# Designing a minibinder against a rubrerythrin domain

Target, a rubrerythrin diiron-binding domain-containing protein from Chloroflexi bacterium RBG_16_50_9: MGSNIKALATELDAIQTAMDMENKTYDFYKGQGGNATYDAERGFYETLAAEEREHHLVLLDYYEYLKDPAGWFVRKEHPSLDGG

Starting binder, 94 residues: MFFTGLINALLKFLPVPEDKKEEFREKLTEAVEEYGDGGDEDKLAEELEEIVEEFAEDIDEEEKAFVFRIIKEHIPFESPRMAVLKRVRKPRRQ

The site is a largely helical surface. The binder's helix 1 lies across target Phe44, Leu48 and Glu51, while helix 4 runs from target Phe44 and Tyr45, past Phe28 and Tyr29, toward Glu22 and Ala14.

All structures and binding outcomes here are computed, not measured. Each variant is compared with the parent sequence, the best design so far, which is kept unless a variant improves on it.

## Helix 1 and the surface around target Phe44

The first variant combines A9I and I70D, and is predicted to be a far looser binder than the parent. Both original residues rest on target Phe44 and Leu48, and Ile70 also meets Tyr45. The variant has no reliable pose. Crowding at position 9 and a charge buried at position 70 are both plausible causes.

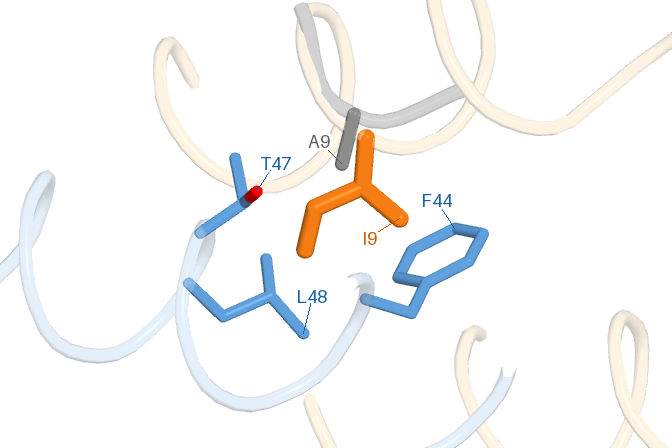
A9I overlaid on the parent's pose near target Phe44, Thr47 and Leu48, with the old side chain gray, the new one orange and target residues blue. Each close-up shows one of several predicted models, with close polar atoms joined by dashes; some don't hold up in repeat predictions, and the text doesn't count them.

Predicted binding for the N8R and I75V variant is stronger than for the parent. Asn8's hydrogen bond to target Glu51 becomes a salt bridge from Arg8, while position 75 has no lasting contact before or after. The charge pairing is the likelier explanation, though it is not isolated. Both replacements carry forward.

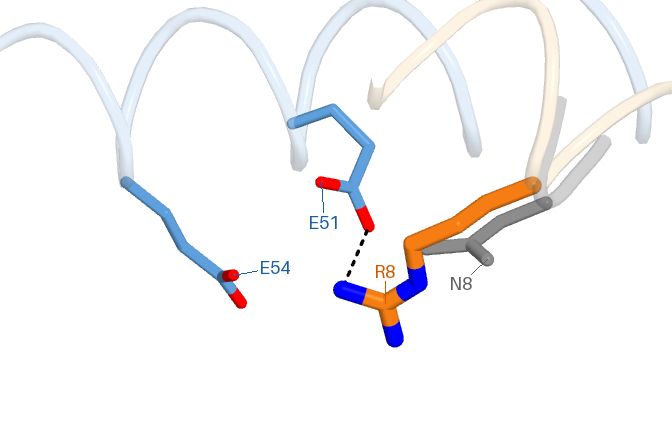
N8R beside target Glu51 and Glu54.

With L6A and F77W, the binder is expected to bind far less avidly. In the parent, Leu6 touches target Phe44, and Phe77 lies against target Thr25, Phe28 and Tyr29. No dependable pose emerges. Alanine may leave a gap, or tryptophan may be too bulky.

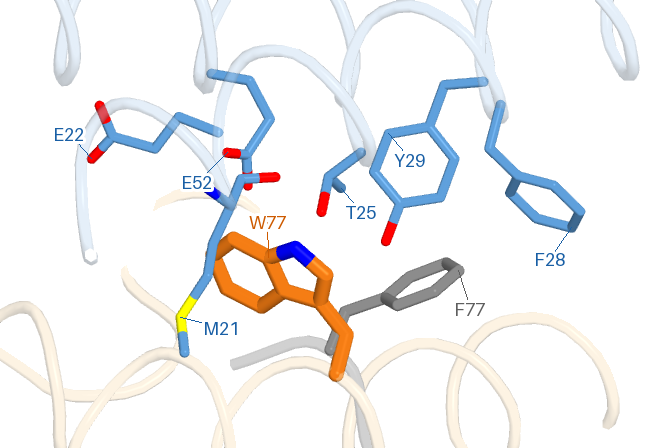
F77W overlaid on the parent's pose near target Thr25, Phe28 and Tyr29.

The L6F and V88R variant is judged far worse in predicted binding. It enlarges Leu6, beside target Phe44, and puts a long, charged side chain where Val88 meets target Glu11 and Ile15. Its placement is uncertain, so we cannot tell whether Arg88 would reach the glutamate.

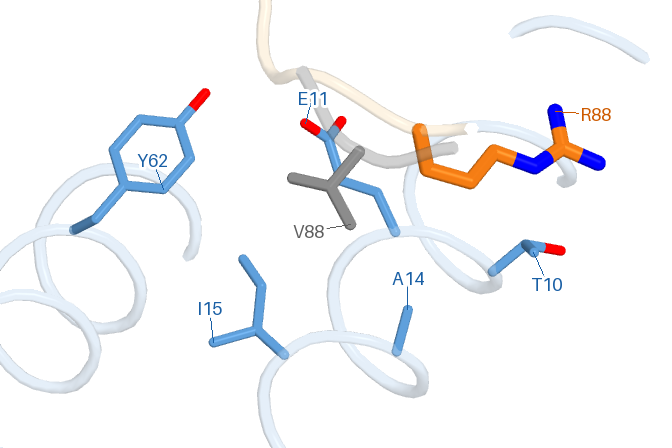
V88R overlaid on the parent's pose near target Glu11, Ala14 and Ile15.

The binder bearing R8K and A9I engages the target far less tightly in the model, again without a trustworthy pose. Lysine retains the charge that pairs Arg8 with target Glu51, so suspicion falls on isoleucine, which may not fit where Ala9 meets target Phe44 and Thr47.

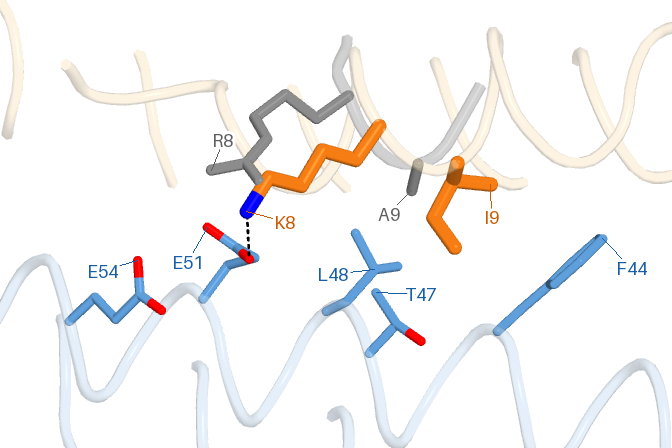
A9I and R8K near target Phe44, Thr47 and Glu51.

For A9V with F66K, predicted affinity drops sharply, and the pose is unresolved. Lysine removes the ring lying on target Ala40 and Glu41. Valine, like isoleucine, branches close to the backbone; Ala9 probably occupies a tight space, although it is never replaced alone.

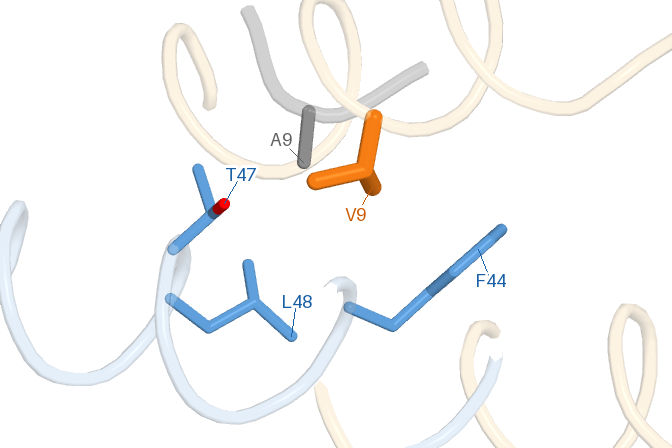
A9V near target Phe44, Thr47 and Leu48.

## Helix 4 and the target's aromatic and acidic residues

Next comes F66M with F77L, predicted to bind about as tightly as the parent. Met66 keeps contact with target Glu41 but loses Ala40, while Leu77 covers target Thr25, Phe28 and Tyr29 as phenylalanine does. Nonpolar side chains without rings seem adequate here. The parent stays.

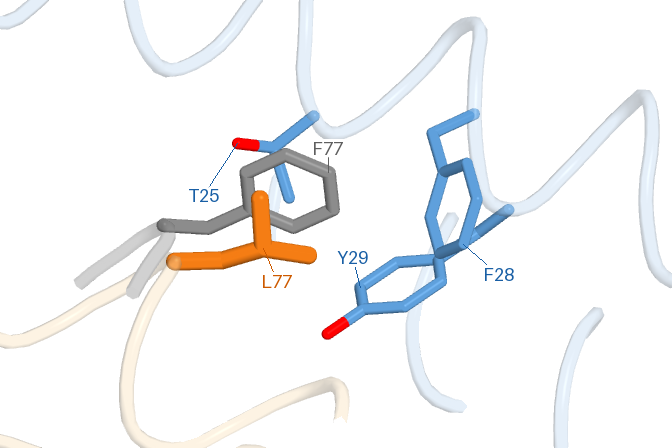
F77L beside target Thr25, Phe28 and Tyr29.

Computed binding strength for P76A with R81K is higher than for the parent. Lys81 reproduces arginine's salt bridges to target Glu22 and Glu52 and its packing on Ala18 and Met21. Position 76 stays off the interface, but removing proline may steady helix 4. Elsewhere, binder Leu14 and Val67 reach target Phe44, and Met1 gains a backbone hydrogen bond to target His55. This becomes the parent sequence.

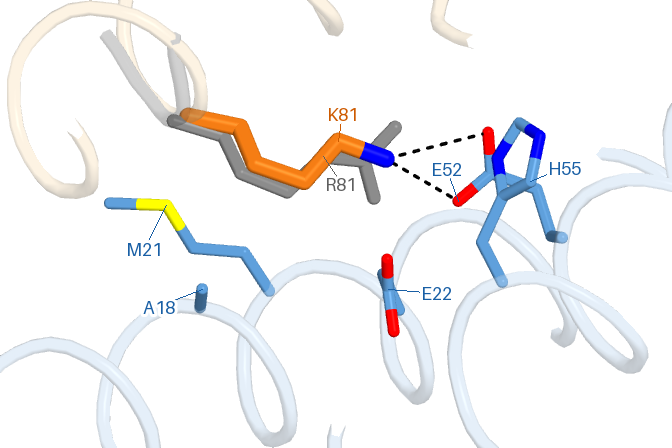
R81K among target Ala18, Met21, Glu22 and Glu52.

With K81E and R89H, the model suggests less avid binding. Glu81 loses lysine's salt bridges and packing, as one would expect of an acid facing target Glu22 and Glu52. His89 loses Arg89's backbone hydrogen bonds with target Glu11 and Tyr62. Either loss could matter.

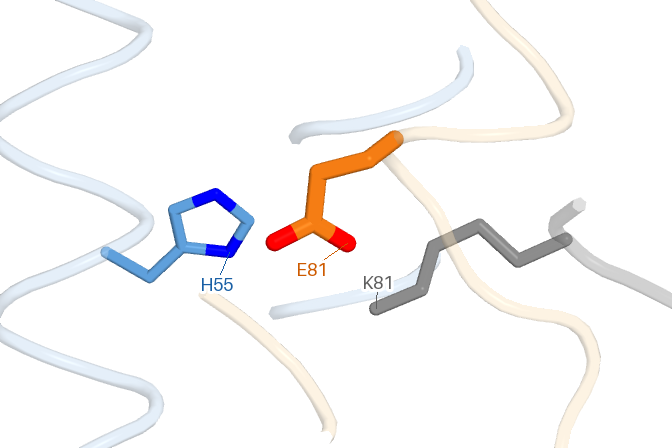
K81E near target His55, with the parent overlaid on the variant's pose.

The L10D and K81R variant is judged far worse than the parent in predicted binding. Arg81 keeps lysine's contacts, and earlier parents carried it. Asp10, however, gives up leucine's contact with target Phe44, so a charge in this hydrophobic patch is the likelier cause.

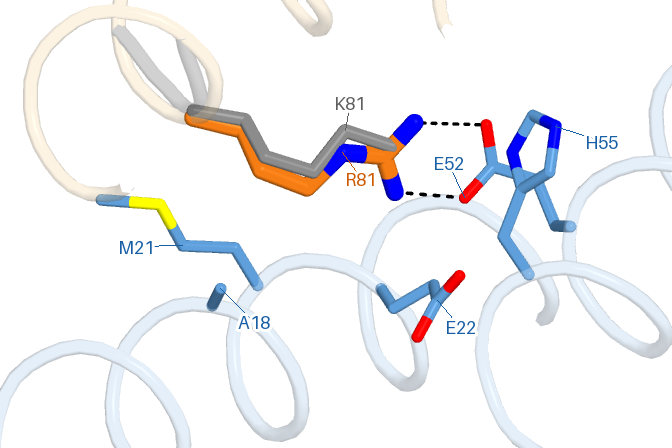
K81R among target Ala18, Met21, Glu22 and Glu52.

The binder bearing E73D and R89M is modelled as engaging the target less tightly. Glu73 leans on target Phe28 and hydrogen-bonds to Tyr45; the shorter aspartate only grazes Phe28 and Tyr29, suggesting that reach matters. Met89 rests on target Tyr62 but lacks Arg89's hydrogen bonds.

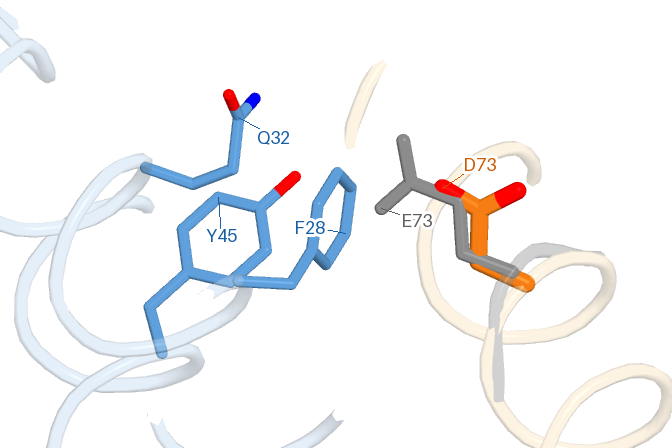
E73D near target Phe28, Gln32 and Tyr45.

For K81P with P91L, computed affinity falls steeply. Position 91 merely brushes target Tyr62 either way. Pro81 loses the packing and the salt bridges to target Glu22 and Glu52, and, lacking a backbone NH, may also distort helix 4.

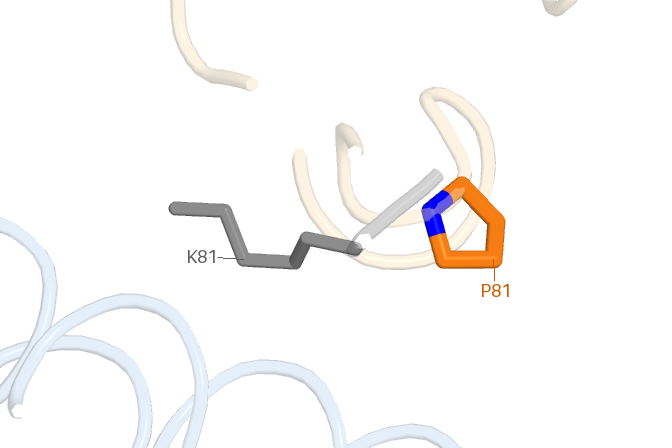
K81P with the parent overlaid on the variant's pose, and no target residue close enough to draw.

## Packing and polar contacts along helix 4

The pairing of L85F and R87H gives a predicted looser binder than the parent. Leu85 touches target Ala18 and Leu59, whereas phenylalanine keeps only Leu59. His87 loses arginine's glancing contacts around target Ala14. Binder Lys81 also leaves target Ala18, so the larger ring may be pushing the helix away.

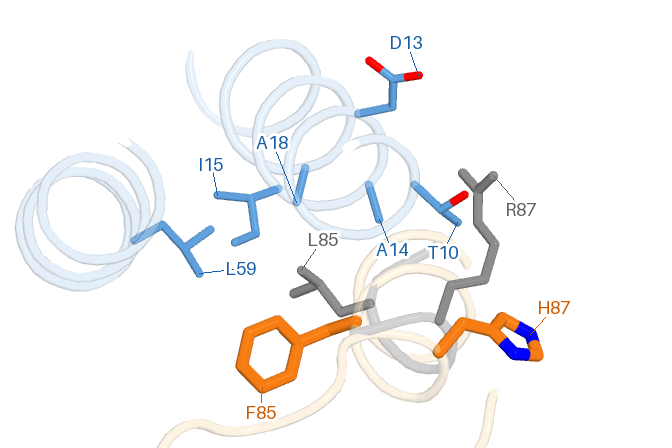
L85F and R87H near target Ala14, Ile15, Ala18 and Leu59.

Predicted binding for the V67M and H74I variant is far weaker. Met67 still touches target Phe44. Ile74 packs against target Tyr29 and Leu48 but cannot make His74's hydrogen bond to Tyr29, which binder Glu78 takes up instead. Losing histidine's bond may be costly, though binder Met1, Leu14 and Glu62 also lose contacts.

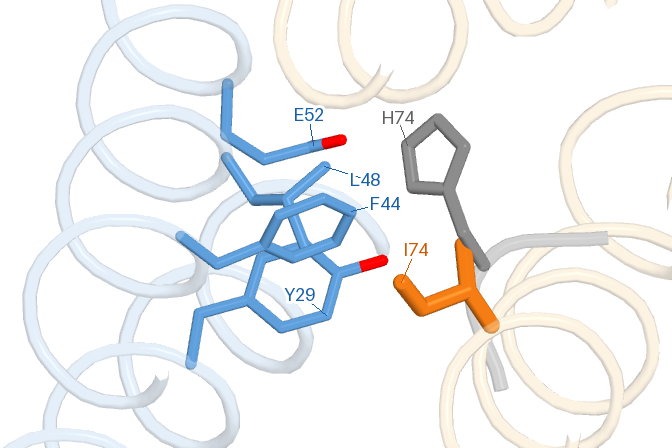
H74I among target Tyr29, Phe44, Leu48 and Glu52.

With L10F and V84Y, the binder is expected to bind much less avidly. Phe10 stays on target Phe44. Val84 meets target Ala14, Thr17 and Met21, but tyrosine retains only Ala14, and binder Glu78 moves near the like-charged target Glu22. The added bulk may spoil the fit at either position.

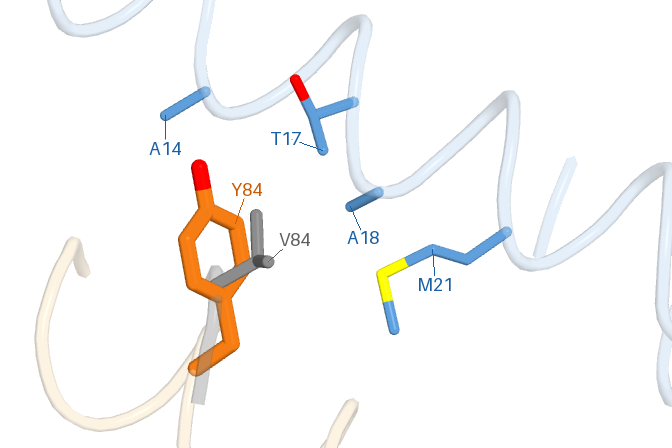
V84Y near target Ala14, Thr17, Ala18 and Met21.

The D60S and F77L variant is judged about equivalent to the parent in predicted binding. Loop position 60 has no persistent target contact, and Leu77 again covers target Thr25, Phe28 and Tyr29. This supports leucine as a workable substitute, but neither replacement is kept.

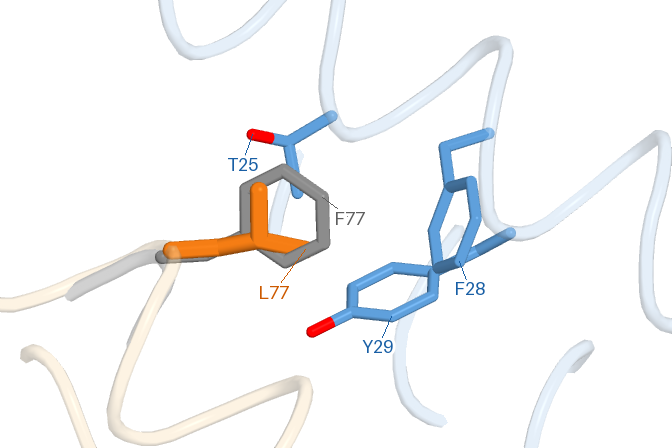
F77L against target Thr25, Phe28 and Tyr29.

The binder bearing E30A and E78Q is predicted to engage the target more tightly than the parent. Position 30, in helix 2, is off the interface. Glu78 sits close to target Glu52, acid against acid, whereas neutral Gln78 hydrogen-bonds to it. Exchanging repulsion for attraction probably explains the gain, though E30A may contribute. Both are kept.

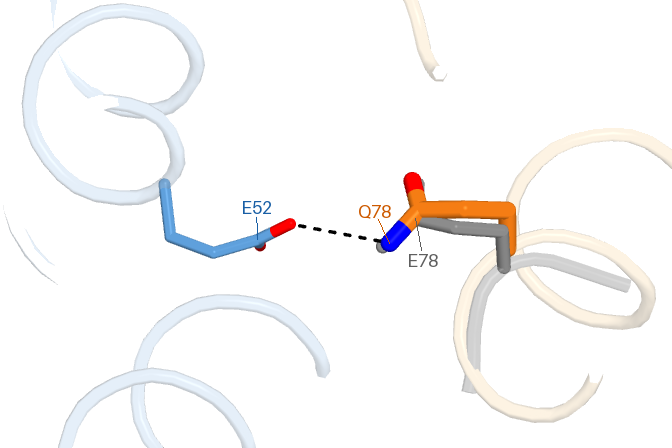
E78Q beside target Glu52.

## What the target wants from a binder

The best design carries N8R, E30A, I75V, P76A, E78Q and R81K. It has a confidently modelled interface and is predicted to bind far better than the starting binder.

Its sequence: MFFTGLIRALLKFLPVPEDKKEEFREKLTAAVEEYGDGGDEDKLAEELEEIVEEFAEDIDEEEKAFVFRIIKEHVAFQSPKMAVLKRVRKPRRQ

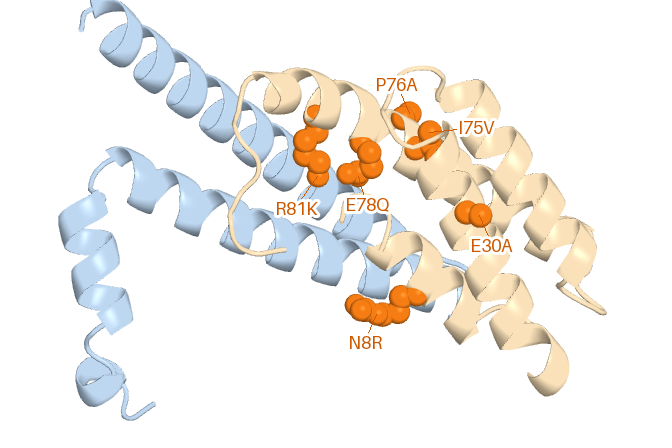
The final complex, with the target pale blue, the binder pale orange and side chains that differ from the start shown as orange spheres.

Because replacements come in pairs, preferences at single positions are inferences. Around target Phe44, the predictions favor a closely fitted hydrophobic cluster: a small binder Ala9 with Leu10, Phe13, Phe66, Val67 and Ile70. Against target Phe28 and Tyr29, binder position 77 accepts phenylalanine or leucine. Farther along, the moderately sized Val84, Leu85 and Val88 suit the surface around target Ala14, Ile15 and Ala18.

The target's acids call for complementary partners: binder Arg8 for target Glu51, lysine or arginine at 81 for Glu22 and Glu52, and neutral Gln78 beside Glu52. The predictions also favor keeping the hydrogen bonds from binder Glu73 to target Tyr45, binder His74 to target Tyr29, and binder Arg89 to target Glu11 and Tyr62.

They argue against charges in the hydrophobic cluster, branched side chains at binder position 9, larger rings at 10, 77, 84 or 85, acids facing target Glu22 and Glu52, and proline within helix 4.